How does a small helical protein grip a surface that is partly oily and partly charged? This site on a 3'-5' exonuclease from Gammaproteobacteria posed that problem, with aromatic and aliphatic side chains lying among arginines, acidic residues and loop backbone. Every structure and binding effect described here was computed, and none was measured.

The target sequence: MDPVFLDTETTGLDAGAQALEIGLVNARGERIFETRLKPTVAIDPAAAAVHGISDEDLVSAPSWPDIAQQLQHHIGRRPLVIFNADFDTRILKQTAAAHNDPASWLDSLTVYCAMRLAAGYYGPTNRYGTISLSGAVSQAGLSWAGEAHSAVTDAVMTARVVNNIAGYWRELQCEMNDGAGR

The starting 93-residue minibinder: QDDDDDDDEDELIDFADKLVIIFAKESAEAAKKKAEGGEDDEEFDALIILLILAVAEELASKFGGKDPKNYRRLFPIFFRALREFRRRRRRRR

In silico complex, binder last:
Amino acid sequence: MDPVFLDTETTGLDAGAQALEIGLVNARGERIFETRLKPTVAIDPAAAAVHGISDEDLVSAPSWPDIAQQLQHHIGRRPLVIFNADFDTRILKQTAAAHNDPASWLDSLTVYCAMRLAAGYYGPTNRYGTISLSGAVSQAGLSWAGEAHSAVTDAVMTARVVNNIAGYWRELQCEMNDGAGR
Amino acid sequence: QDDDDDDDEDELIDFADKLVIIFAKESAEAAKKKAEGGEDDEEFDALIILLILAVAEELASKFGGKDPKNYRRLFPIFFRALREFRRRRRRRR
Repeated sequence: MDPVFLDTETTGLDAGAQALEIGLVNARGERIFETRLKPTVAIDPAAAAVHGISDEDLVSAPSWPDIAQQLQHHIGRRPLVIFNADFDTRILKQTAAAHNDPASWLDSLTVYCAMRLAAGYYGPTNRYGTISLSGAVSQAGLSWAGEAHSAVTDAVMTARVVNNIAGYWRELQCEMNDGAGR
Repeated sequence: QDDDDDDDEDELIDFADKLVIIFAKESAEAAKKKAEGGEDDEEFDALIILLILAVAEELASKFGGKDPKNYRRLFPIFFRALREFRRRRRRRR
């Protein structure tokens, strides 16, 4: 099954934080689903400084109950890849919980963390043993597909980072198969 | 004096060797199916992506305790095992 790549923008980082933008792309960076969400909490100023989204931008946005089934449908049974999987899966659960939605289907997803792969391959860029998406993009020598800190752009860049690492493994596979295709 | 440290590194190398064998087999079967027209380029690319992500999760689960710093120590061991596996394959007749 083809993997799909997800990123969110959020109101903040804490236990009350919610998703306010979701981007979903395939492994080639083609958009599958994109939405903004009206949160039930205020947007932390630090978060707004990063992504540029204000409460005013979200006045007409749908809420989680309006889009949850569409998101579930677009992911389907496909493996879900997220740059920082622990964070965004927690944010999605918190967003659902704010609307009294148990969202148990999120618990059934097969989720992979691209940050773990990138930190292992490129090495961490900070003393916490992790690597930021921008750090991984830089290490991979990639150009940004658009403005950073939009959910779709960051999902595309996650897919490109993972594909960059996959190139090394394809080279190793070709060598192990002794002269397979050119 | 620290035989436990040596045993830990040997265990990591053995685990990486097992992963290399699985990866090589799955990759070779996928490449064979692609050559026979059974899978297209997108399916093969998707398989490789899923294999590297699964390897990263297995290394983290086995040795990392989900601490990102442990991934740094495991990946060089895994890549060294891949290189040695290729060298052994070339020497067999």

Each variant was built from the best design up to that point, the parent sequence, and compared with it. Mutated residues belong to the binder, and their contact partners to the target.

The first variant combined Ala56→Ser in helix 2 with Arg72→Asn in helix 3. The alanine had rested against Leu117, and the arginine against Pro124. Predicted affinity turned out higher, and both mutations were carried forward. Those contacts survived, and Asn72 added a hydrogen bond to the backbone of Gly129. A short amide may suit this loop, although the gain could belong to either mutation.

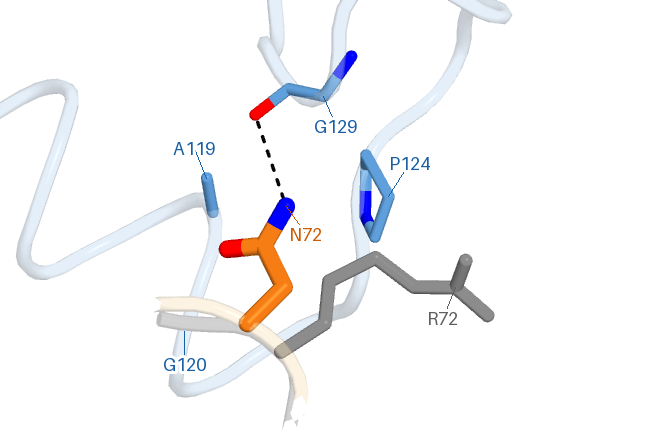
Arg72→Asn near the target's Ala119, Gly120, Pro124 and Gly129, with the old side chain in gray, the new one in orange and target residues in blue. These views use one predicted model apiece and draw its polar contacts as dashes; the discussion ignores those that don't recur across predictions.

Phe23→Met, in helix 1, came with Glu57→Ser, in helix 2. Phe23 had touched Trp169, while Glu57 had met Tyr112, hydrogen-bonded to the Cys113 backbone and formed a salt bridge with Arg116. Given these mutations, the variant was expected to roughly equal the parent sequence, which stayed in place. Methionine still reached Trp169, and serine kept only Tyr112. Glutamate's polar bonds seemed dispensable here, unless methionine compensated for them.

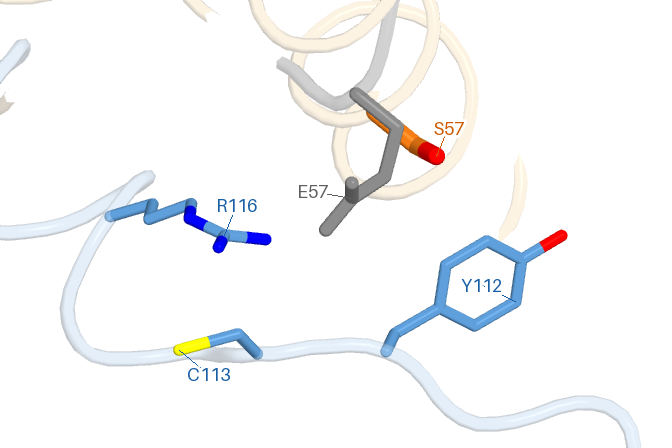
Glu57→Ser beside the target's Tyr112, Cys113 and Arg116.

Next came Ser27→Phe in helix 1 and Ala46→Asp in helix 2, where the old residues had touched Gln173 and Asp2, respectively. Afterward, the modelled binder held the target more tightly, and this became the parent sequence. Phe27 lay against Cys174, while Asp46 reached Pro3 and formed a salt bridge with Arg28. The larger nonpolar surface, the new charge pair or both presumably outweighed placing an acid near Asp2.

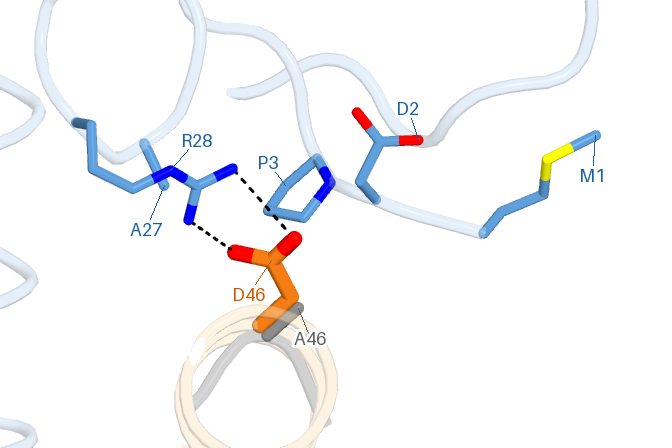
Ala46→Asp with the target's Asp2, Pro3 and Arg28.

Glu57→Val replaced the glutamate that still touched Tyr112 and paired with Arg116. Its predicted effect on binding was a large impairment. Valine kept Tyr112 but lost the salt bridge, and the binder's Leu53 and Ser56 lost interactions with Leu117. Since serine had also given up that bridge, charge was probably only part of the story. Valine's branched, nonpolar side chain may fit poorly at this polar spot on a helix.

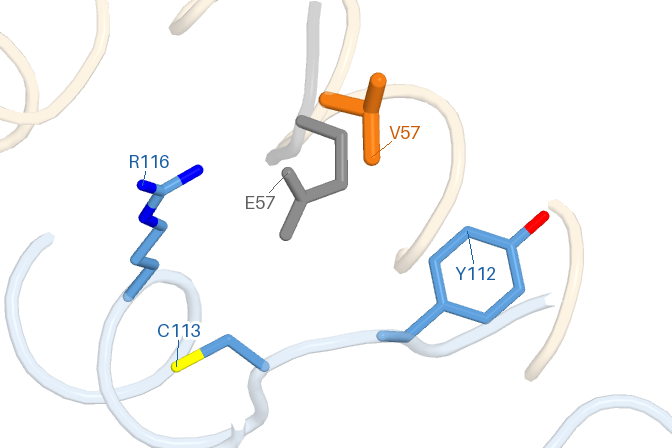
Glu57→Val beside the target's Tyr112, Cys113 and Arg116.

Pro76→Arg changed a helix 3 residue with no lasting target contact. Computed affinity rose, and the mutation was kept. Arginine made no lasting contact either, but the binder's Ala60 now met Arg116 and its Lys69 hydrogen-bonded to the Arg127 backbone, while some interactions with Leu117 disappeared. Proline interrupts a helix's hydrogen bonding, so removing it may have let helix 3 settle more favorably.

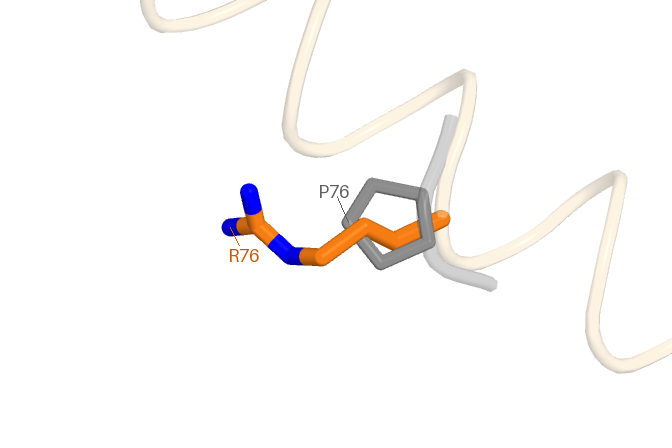
Pro76→Arg, with no target residue near enough to be drawn.

Ala31→Trp enlarged a helix 1 residue that had no consistent partner. The variant was expected to bind about as well as the parent sequence and was set aside. Tryptophan reached Cys174, but a contact at the rim of the site apparently added little.

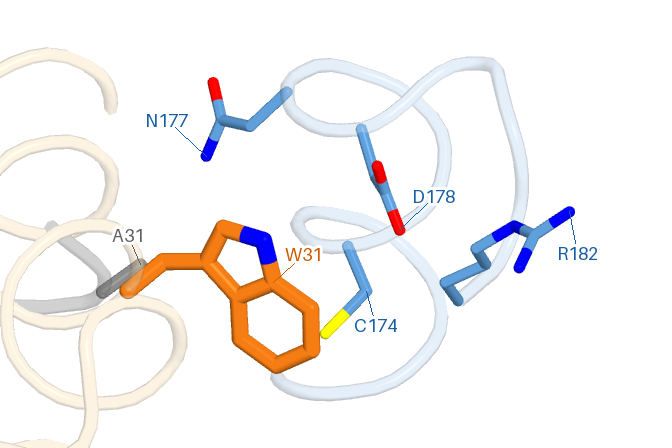
Ala31→Trp near the target's Cys174, Asn177, Asp178 and Arg182.

Arg86→Ala was paired with Arg93→Asn. In helix 3, Arg86 had lain along Leu172 and Met176 and formed a salt bridge with Glu175, whereas the terminal Arg93 had no stable partner. In the prediction, the binder held on about as tightly as before, so the parent sequence remained. Ala86 retained only Met176, and Asn93 stayed unengaged. The lost bridge may have been worth little because water competes for exposed charges.

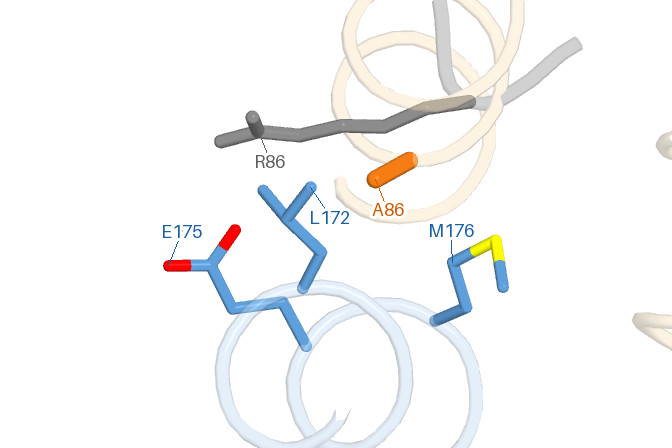
Arg86→Ala with the target's Leu172, Glu175 and Met176.

Glu42→Asp and Ala60→Leu altered helix 2 residues that had touched Arg28 and Arg116, respectively. The computed result was weaker binding, and the pair was dropped. Asp42 gained a salt bridge with Arg28 and Leu60 still met Arg116, but the binder's Ile52 and Ser56 came away from Leu117. Leucine's bulk may have nudged the helix outward, though its effect was not isolated.

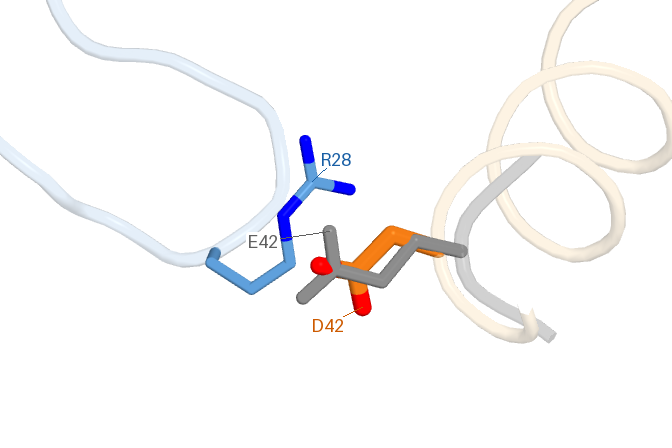
Glu42→Asp next to the target's Arg28.

Phe44→Trp enlarged a helix 2 ring that had leaned on Arg170. Predicted affinity was essentially unchanged, and phenylalanine stayed. Tryptophan touched Gln173 instead, while the binder's Phe27 shifted from Arg170 to Met176, suggesting an exchange of contacts with no net benefit.

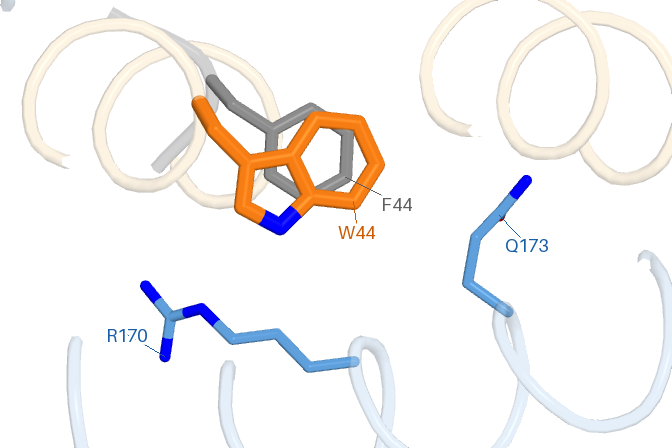
Phe44→Trp with the target's Arg170 and Gln173.

Ser56→Ile and Ala60→Asp replaced small helix 2 residues facing Leu117 and Arg116, respectively. The variant was expected to fall far short of the parent sequence and was discarded. Ile56 still touched Leu117, and Asp60 even formed a salt bridge with Arg116, but the binder's Phe27 and Phe44 lost Arg170. This stretch may have little room for larger side chains, although either mutation could have been responsible.

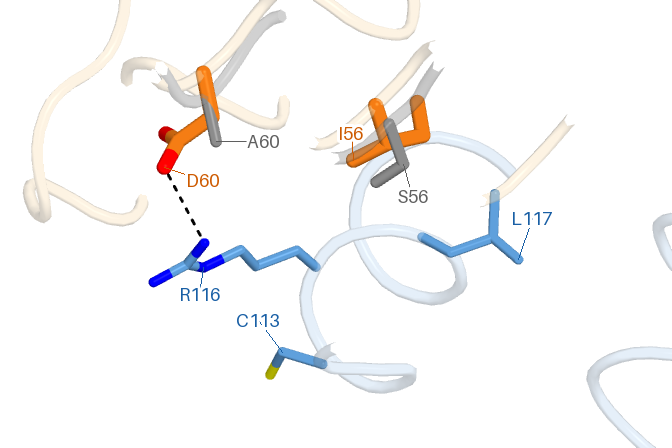
Ser56→Ile and Ala60→Asp near the target's Cys113, Arg116 and Leu117.

Phe75→Met removed a helix 3 ring nestled against Gly120, Tyr121 and Trp169. The modelled binder then held the target much more loosely, so phenylalanine was retained. Methionine touched Leu117 and Gly120 but neither aromatic residue. A flexible chain probably could not replace a flat ring among other rings.

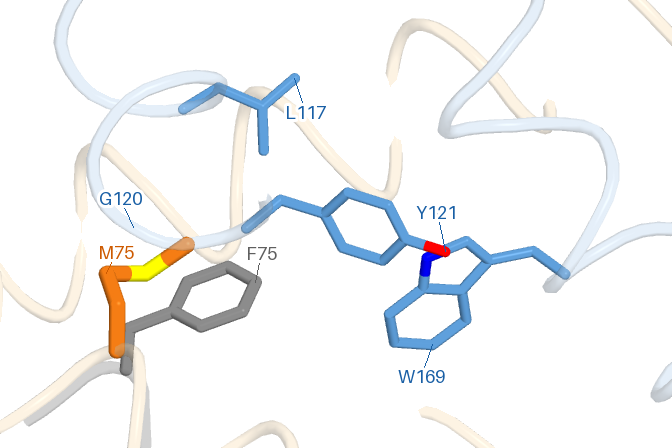
Phe75→Met among the target's Leu117, Gly120, Tyr121 and Trp169.

Lys69→Tyr changed the helix 3 residue that had bonded to the Arg127 backbone and lain along Tyr128. The predicted outcome was a large loss of binding, and the variant was rejected. Tyrosine only grazed Pro124 and Gly129, and the binder's Asn72 lost its hydrogen bond to Gly129. Lysine's slender chain and terminal amine seemed a better match for this loop.

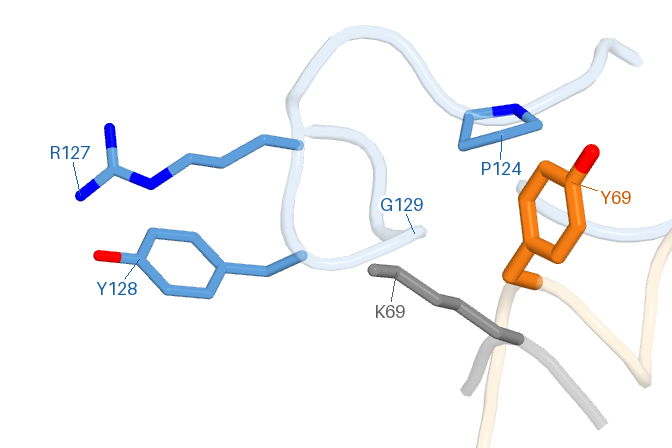
Lys69→Tyr beside the target's Pro124, Arg127, Tyr128 and Gly129.

Phe27→Asn replaced a helix 1 ring that by now rested on Arg170 and Gln173. Computed affinity dropped sharply, and the parent sequence stood. Asparagine kept only Gln173, and the binder's Phe44 also lost Arg170. The two phenylalanines may jointly cover that arginine, and the result suggested that Phe27 had contributed to the earlier gain.

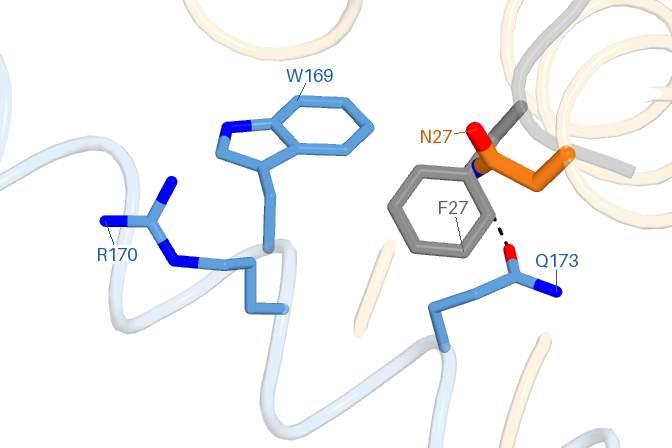
Phe27→Asn with the target's Trp169, Arg170 and Gln173.

Ala54→Lys lengthened a helix 2 residue that had just brushed Tyr112. The variant was expected to match the parent sequence and was not adopted. Lysine made fuller contact with the tyrosine, but the cost of ordering a flexible chain may have cancelled any benefit.

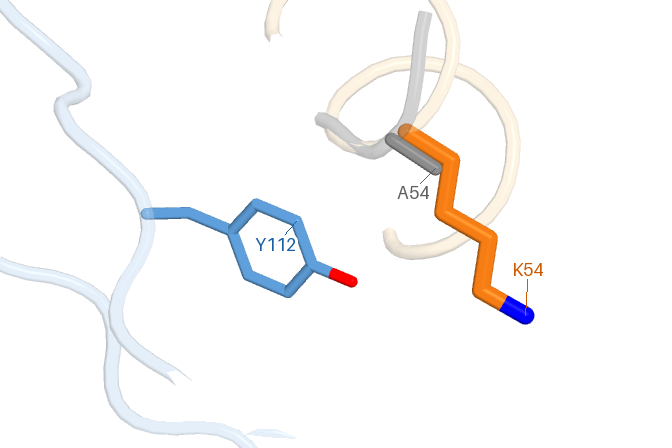
Ala54→Lys beside the target's Tyr112.

Asp45→Asn and Ile52→Leu came together in helix 2. Asp45 had paired with Arg170, and Ile52 had sat among Leu117, Ile165, Ala166 and Trp169. The predicted hold on the target stayed about the same, and neither was carried forward. Asn45 hydrogen-bonded to Asn163 instead, while Leu52 kept all but Leu117. Both positions seemed to tolerate close chemical relatives, at least in combination.

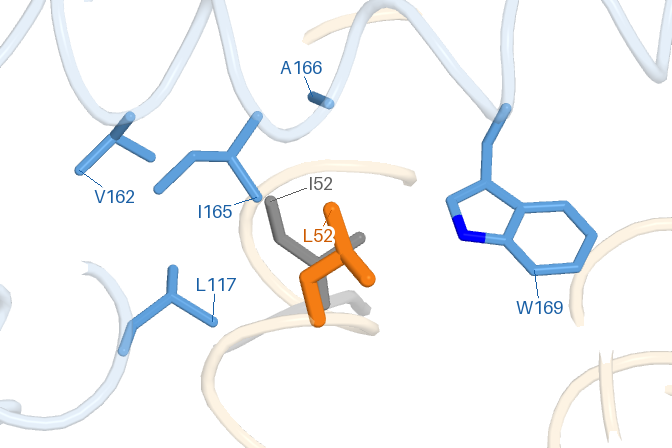
Ile52→Leu among the target's Leu117, Ile165, Ala166 and Trp169.

Leu50→Met in helix 2 accompanied Phe78→Arg in helix 3. The leucine had touched Pro3 and Pro79, and the phenylalanine Trp169. The computed effect was a severe impairment, and both were dropped. Met50 kept the prolines, but Arg78 found no stable partner and the binder's Phe75 also lost Trp169. Disrupted aromatic packing was the likelier cause, though neither mutation was tried alone.

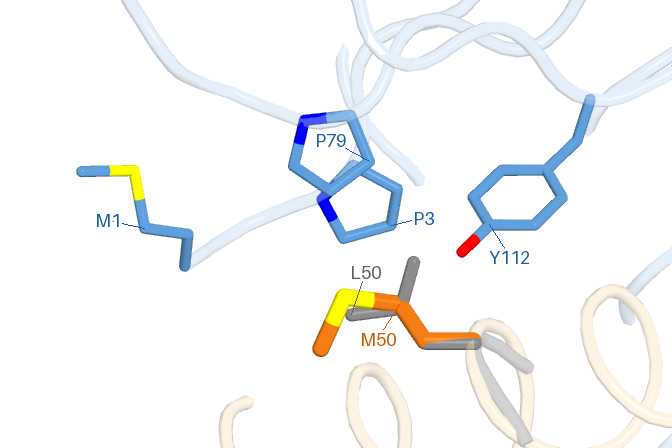
Leu50→Met near the target's Met1, Pro3, Pro79 and Tyr112.

Glu57→Ser returned, this time with Lys69→Arg. Glu57 had engaged Tyr112 and Arg116, and Lys69 had held Arg127 and Tyr128. Predicted affinity was lower, leaving the parent sequence in place. Serine again kept only Tyr112, while Arg69 skimmed the loop without the backbone hydrogen bond. Serine's earlier tolerance pointed toward position 69, but the parent sequence had changed since then.

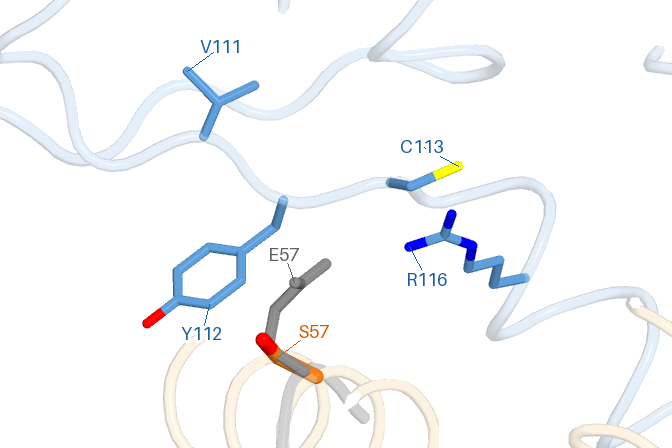
Glu57→Ser with the target's Val111, Tyr112, Cys113 and Arg116.

The best design overall carried Ser27→Phe, Ala46→Asp, Ala56→Ser, Arg72→Asn and Pro76→Arg. It was predicted to bind far better than the starting design, with a confidently modelled interface.

Its sequence: QDDDDDDDEDELIDFADKLVIIFAKEFAEAAKKKAEGGEDDEEFDDLIILLILAVSEELASKFGGKDPKNYNRLFRIFFRALREFRRRRRRRR

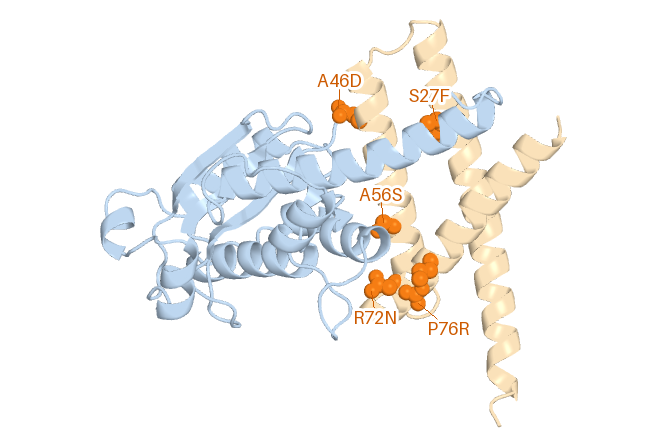
The final complex, with the target in pale blue, the binder in pale orange and side chains that differ from the start as orange spheres.

For this target, the predictions favored aromatic rings at binder positions 75 and probably 78, against the target's Trp169, and at 27, against its Arg170 and Gln173. Aliphatic residues at binder positions 49, 50, 52 and 53 filled out the nonpolar center. The target's loop around Arg127 and Gly129 was best served by hydrogen bonds from the binder's Lys69 and probably Asn72, with arginine preferred to proline farther along that helix at 76.

The predictions also leaned toward small residues at binder positions 56 and 60, glutamate at 57 and possibly aspartate at 46, facing the target's Arg28. They argued against valine at 57, tyrosine at 69 and replacing the rings at 27 or 75 with polar or flexible side chains. Extra bulk at the rim brought no predicted gain, and a new salt bridge was no guarantee of one.